The target is a bacterial thioredoxin-dependent peroxiredoxin.

Target sequence: MLYVYPKDDTPGCTREACDFRDSATLRAHGAAILGLSRDDAASHGKFAEKYSLPFPLLSDPEAEYIRAIGAWGTKNMYGKVSEGIKRQTFLIGPDGRLVKSWLAVQVDGHADAVAAAIDKDRAAHE

Starting minibinder: MSRKERLLMLLKQMEKFLKIMEEFSKRSKKPDSREFREYVKSFKEFAESVKSSDSEDYVFLELIIKIILKNLIELIKYYKKKA

This is the structural model for those sequences.
Amino acid sequence: MLYVYPKDDTPGCTREACDFRDSATLRAHGAAILGLSRDDAASHGKFAEKYSLPFPLLSDPEAEYIRAIGAWGTKNMYGKVSEGIKRQTFLIGPDGRLVKSWLAVQVDGHADAVAAAIDKDRAAHE
Amino acid sequence: MSRKERLLMLLKQMEKFLKIMEEFSKRSKKPDSREFREYVKSFKEFAESVKSSDSEDYVFLELIIKIILKNLIELIKYYKKKA
Repeated sequence: MLYVYPKDDTPGCTREACDFRDSATLRAHGAAILGLSRDDAASHGKFAEKYSLPFPLLSDPEAEYIRAIGAWGTKNMYGKVSEGIKRQTFLIGPDGRLVKSWLAVQVDGHADAVAAAIDKDRAAHE
Repeated sequence: MSRKERLLMLLKQMEKFLKIMEEFSKRSKKPDSREFREYVKSFKEFAESVKSSDSEDYVFLELIIKIILKNLIELIKYYKKKA
């Protein structure tokens, strides 16, 4: 799975990363977890060390690939329109197909939702 | 060249860089190499998943592989500087 998040070491992004880290179901499935943000490698290293994140955090400072996968766009923040990273998650199955995408992630319950999608996909392939 | 053939070429590049990173892990100071080995493991698992792919959704896979390749190249540059 690939998940895109706005910024290292912020409350929502930290909770999302820790929820993925702590998901026994994701670990039991051997799910490959990849994080992606605009932060540089030094920031990712500190973030992963601080919260003991056991998965890679990928750097895209220019947002080149973040834009290419569609995780960039307009946000409405209290009536103010701005552009930035959209919190999104992409689940790729063992056959390489895009199983499911979350284009407007809500952090609460998200790790459980991804784990459930993996369970459903595995059941469909047994 | 088909999209599948392009993906397989990108996967060969990724595996080549992963082997280079594994050799750096064996030669470098060990406190830093533990996280490095976990990254290599995760990337290898992803590469194996893509090899078995038969999906028309290769556009997303290609983009993901390119992001990974970019980050592997930067990590290799970083470790060469530490040597």

All structures and binding outcomes here come from computational prediction, not from measurement.

Trial 1 tests S49V and S52L. Predicted verdict: neutral. In the binder's second helix, both serines hydrogen-bond to a target loop, S49 to the backbone of G93 and S52 to that of P94. Their replacements cannot make these bonds: V49 rests against target P94, and L52 only grazes it. The bonds appear dispensable, and the starting design remains the current lead.

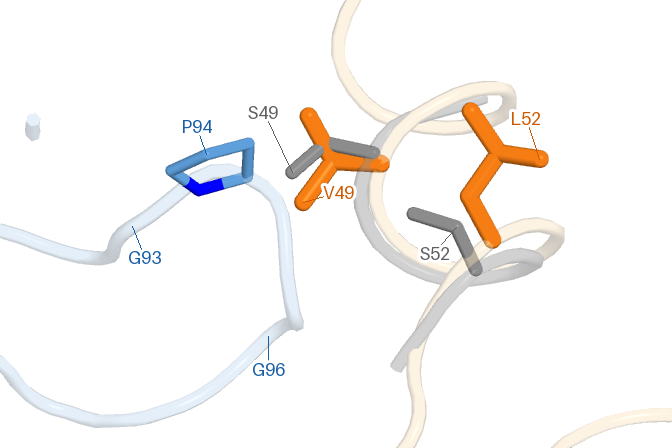
S49V and S52L near target G93, P94 and G96, with old side chains in gray, new ones in orange and target residues in blue. These views use one predicted model apiece and draw its polar contacts as dashes; the text goes by what most predictions agree on, which may be fewer bonds.

In trial 2, the prediction is that M14G, Y39H, L63I and I67L leave the binder no better or worse at holding the target. On the binder's third helix, I63 adds target Y65 to its contacts with A68 and I69, while L67 adds target L36. On the second, H39 keeps target P56 but loses F55, and binder S42 and F43 also lose P56. Position 14 makes no lasting contact. Gains and losses may cancel, and the swaps are dropped.

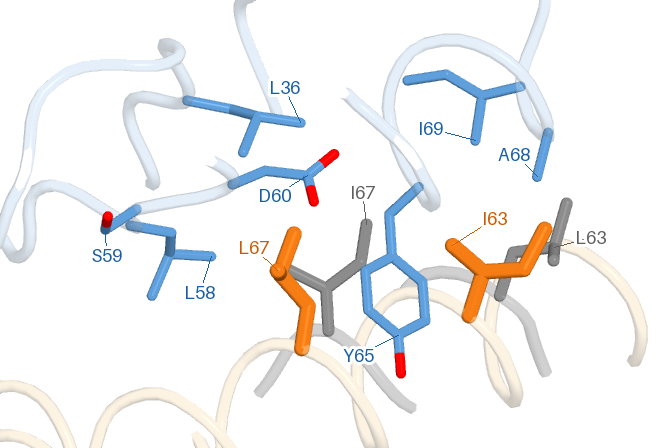
I67L and L63I beside target L36, L58, Y65, A68 and I69.

Predicted affinity in trial 3 (S55M, F60W, K70F): no departure from the current lead. The larger W60 keeps target I69 and F90 and also reaches I92 and L98. F70 exchanges a salt bridge with target D60 for contact with P61 and Y65, while M55 gives up target R97. This hydrophobic patch evidently has room for tryptophan, but the set is not retained.

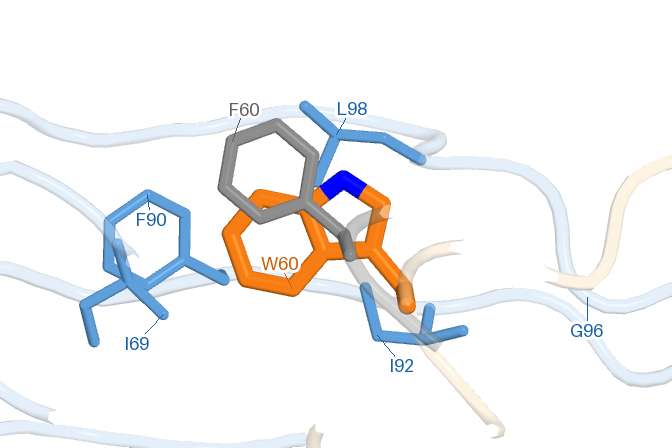
F60W among target I69, F90, I92, G96 and L98.

Trial 4 tests E38R, D57L and I64E. Predicted verdict: loss. The variant cannot be placed reliably on the target, so its contacts are unknown. In the current lead, E38 and D57 only brush the target, whereas I64 sits against target L2 in a hydrophobic region. Burying a charge there is a plausible cause, although no swap is tested alone. All three are discarded.

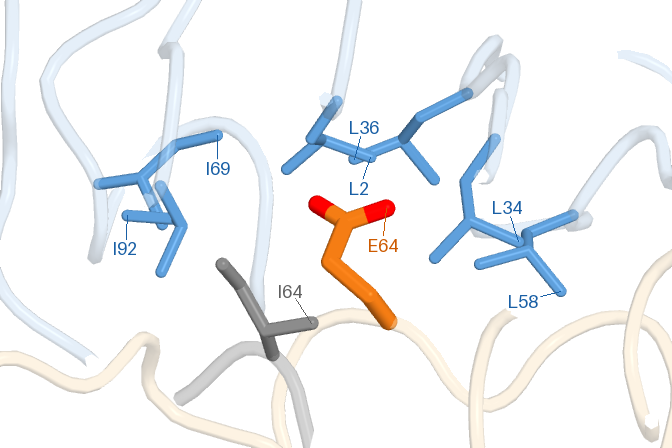
I64E, laid onto the earlier design's pose, among target L2, L34, L36, L58, I69 and I92.

In trial 5, the prediction is that F17N and E45I make the binder better at holding the target. E45, on the second helix, hardly reaches target G30 and A32, but I45 settles against A32. A nonpolar side chain probably suits that small methyl group better than a carboxylate does. Position 17 has no lasting target contact, though an indirect effect is possible. Both swaps enter the current lead.

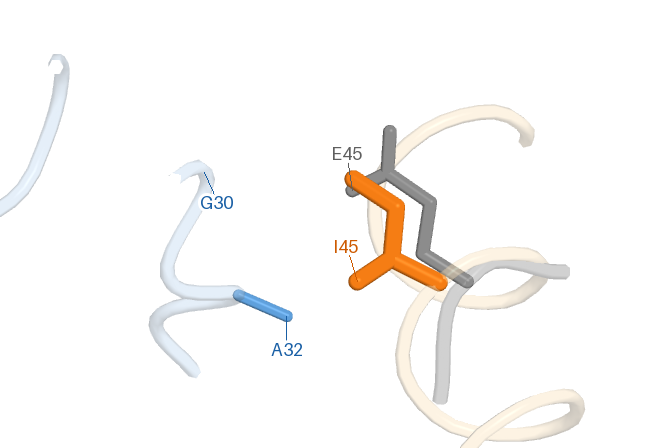
E45I next to target G30 and A32.

Predicted affinity in trial 6 (S55E, L63P): level with the current lead. E55 loses serine's contact with target R97 and forms no steady salt bridge despite its opposite charge. P63 still meets target A68 and I69, which may explain why the model tolerates a residue that usually disrupts helices. Neither swap is kept.

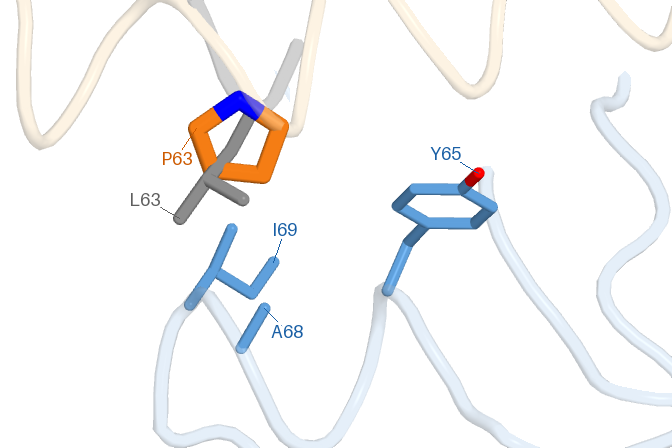
L63P facing target Y65, A68 and I69.

Trial 7 tests Y39R, S55Y, L63A and K70R. Predicted verdict: loss. R39 touches target F55 as well as P56, and R70 keeps the salt bridge to target D60 while adding a bond to the S59 backbone and contact with Y65. However, A63 scarcely reaches target A68 and I69, and Y55 leaves R97. Binder D54 also loses a salt bridge to target R97, and binder L61 loses target I92. Thinner hydrophobic packing may outweigh the additions, and the set is rejected.

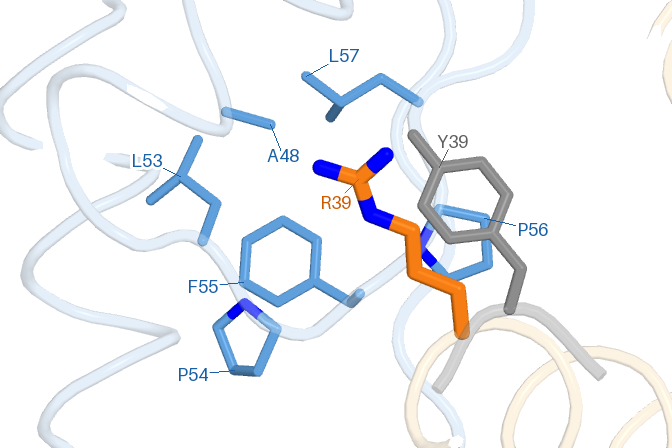
Y39R beside target L53, P54, F55, P56 and L57.

In trial 8, the prediction is that Y39H and I67L leave the binder's hold on the target about the same. H39 lies against target P56 as tyrosine does, and L67 again adds target L36 to L58 and Y65. The extra hydrophobic reach brings no evident benefit, so the current lead stands.

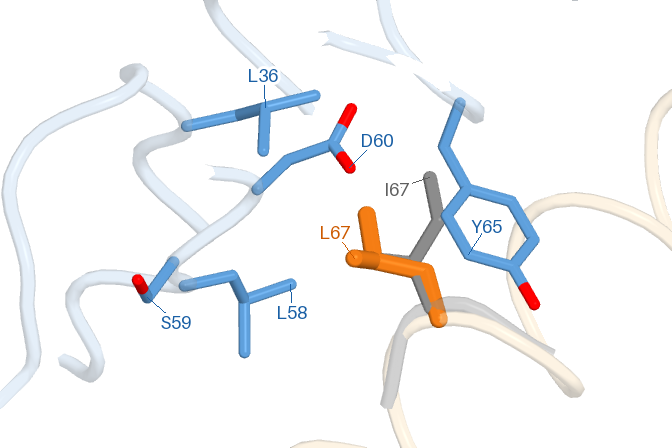
I67L near target L36, L58 and Y65.

Predicted affinity in trial 9 (E38D, S53T): no departure from the current lead. D38 makes fuller contact with target P54. In the loop after the binder's second helix, T53 retains a hydroxyl and with it serine's hydrogen bond to the target D95 backbone. Both swaps preserve the original chemistry, and neither is adopted.

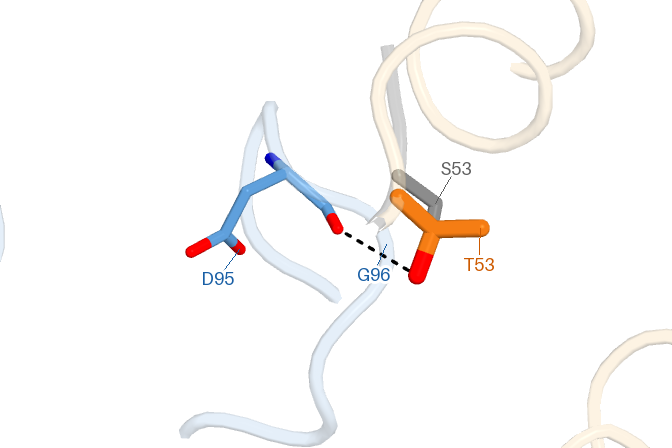
S53T beside target D95 and G96.

Trial 10 tests S42H, S52K and I67V. Predicted verdict: gain. S42 touches only target P56, whereas H42 spans A32, I33, F55 and P56 and hydrogen-bonds to the backbones of I33 and P54. K52 remains peripheral. The smaller V67 keeps target Y65 but releases L58, which binder I68 now contacts. Histidine, with a flat ring that can both pack and bond, is the likeliest contributor, but the three swaps are judged and carried forward together.

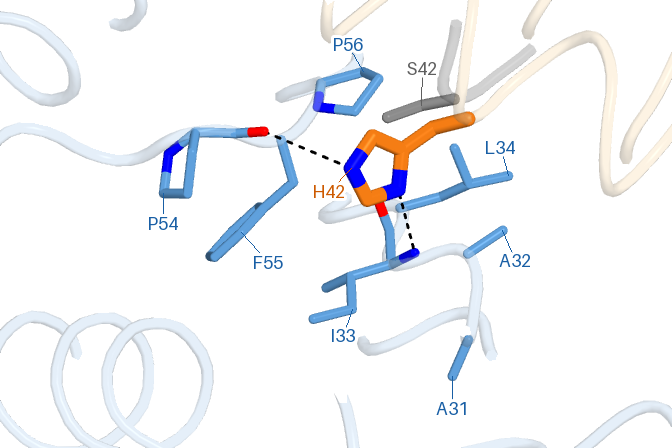
S42H among target A32, I33, L34, P54, F55 and P56.

In trial 11, the prediction is that L61D and K66E make the binder worse at holding the target. L61 covers target I92 and G96, but D61 only skims G96, and E66 loses the contact lysine makes with target Y65. Binder D57 also loses its bond to the target L98 backbone. Short acidic side chains probably replace these nonpolar contacts poorly, and both swaps are dropped.

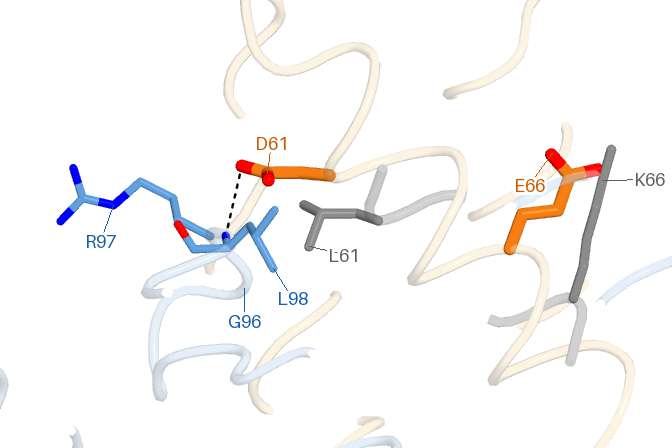
L61D and K66E, with the old binder laid onto the new pose, and target G96, R97 and L98.

Predicted affinity in trial 12 (Y39H, F43Y, V50A): improvement over the current lead. H39 keeps target F55 and P56, adds P54, and hydrogen-bonds to the L53 and F55 backbones. Y43 preserves phenylalanine's contacts with target L34, P56 and L58, while position 50 stays off the target. Y39H brings no gain in trials 2 and 8, so any benefit here may depend on the neighboring H42 or on the accompanying swaps. All three are retained.

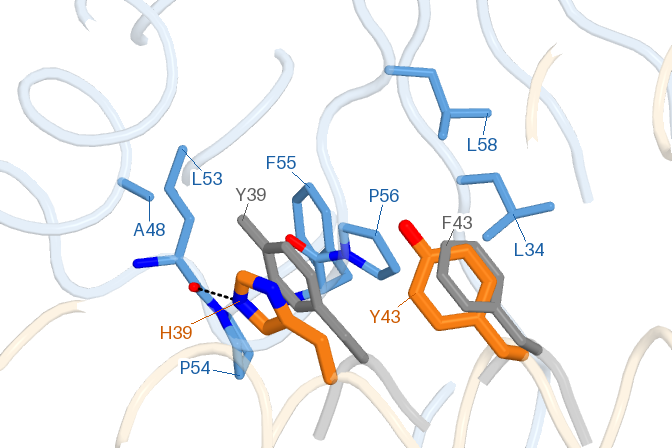
Y39H and F43Y against target L34, L53, P54, F55, P56 and L58.

Trial 13 tests K12R, K30P, S53A and S55P. Predicted verdict: gain. A53 fits against target G96, which serine now only brushes, and binder F46 gains target I92. P55 gives up target R97, H39 loses its new hydrogen bonds, and positions 12 and 30 make no lasting contact. The contacts do not clearly explain the result; the prolines might stiffen a loop and the start of the third helix. All four join the current lead.

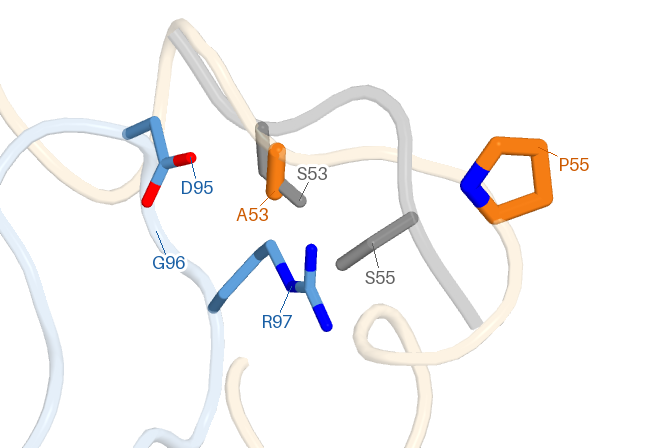
S53A and S55P near target D95, G96 and R97.

In trial 14, the prediction is that D54G and L63I make the binder better at holding the target. I63 adds target Y65 to A68 and I69, and binder F60 extends to target L98. Position 54 has no steady contact before or after, though glycine may relax the binder's loop. L63I gains the same contact in the neutral trial 2, so it cannot take sole credit. Both swaps are kept.

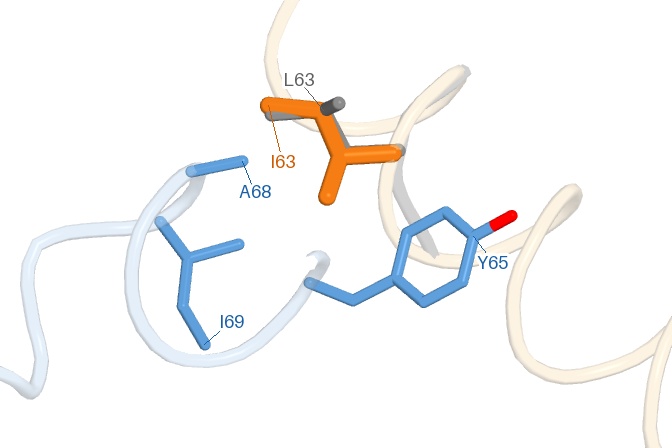
L63I against target Y65, A68 and I69.

Predicted affinity in trial 15 (K19R, E38D): decline from the current lead. Position 19 stays off the target, and D38 grazes target P54 just as glutamate does. Binder H39 and H42 even regain bonds to the target backbone, so the contacts do not account for the decline. The pair is discarded.

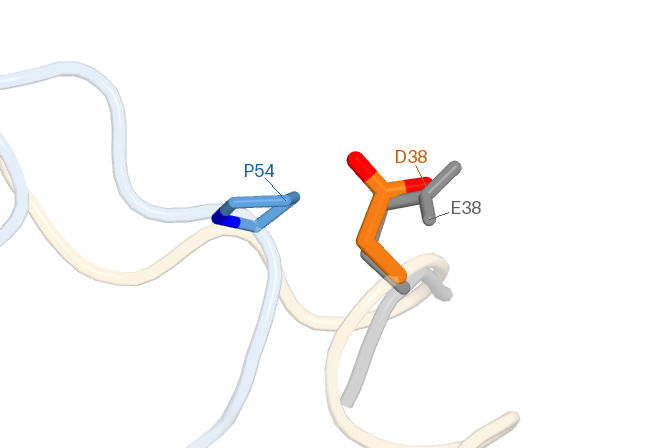
E38D near target P54.

Trial 16 tests L7V, S33A and E48N. Predicted verdict: neutral. None of these binder positions holds a steady target contact before or after, and the only reported difference is that binder L61 loses target G96. The current lead is unchanged.

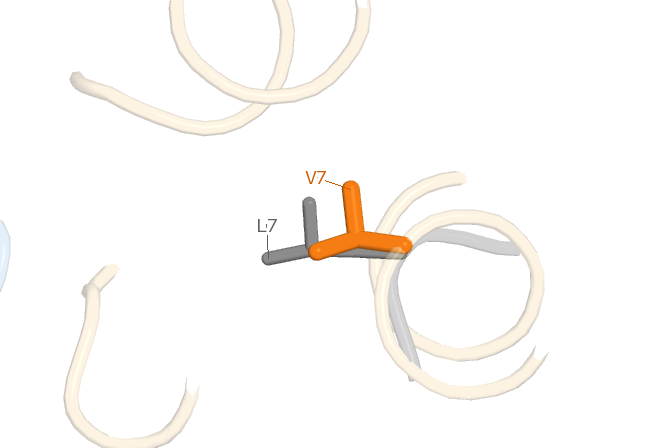
L7V, with no target residue close enough to be drawn.

The best design is that of trial 14, which accumulates the swaps of trials 5, 10, 12, 13 and 14. Its interface is confidently modelled, and it is predicted to bind far better than the starting design.

Final minibinder: MSRKERLLMLLRQMEKNLKIMEEFSKRSKPPDSREFREHVKHYKIFAESAKKAGPEDYVFLEIIIKVILKNLIELIKYYKKKA

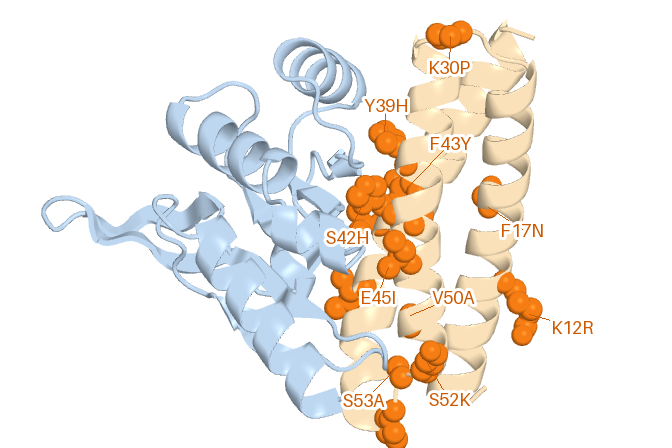
The final complex, with the target in pale blue, the binder in pale orange and side chains that differ from the start as orange spheres.

The predictions favor a largely hydrophobic face built from the binder's second and third helices. On the second, they favor histidines at 39 and 42 over target F55 and P56, with H42 bonding to the target I33 backbone. Aromatic rings at 43 and 46 cover target L34, and isoleucine at 45 meets target A32. In the following loop, a small residue at 53 fits against target G96.

On the third helix, the favored design has an aromatic at 60 against target I69, F90, I92 and L98. Aliphatic side chains at 61, 64 and 68 meet target I92, L2 and L58, respectively, while I63, K66 and V67 gather around target Y65. Binder D57 and N71 supply hydrogen bonds to the target L98 and S59 backbones.

The predictions argue against acidic residues at binder positions 61, 64 and 66 and against alanine at 63, although each is tested only alongside other swaps. Added contacts or hydrogen bonds do not by themselves ensure better predicted binding.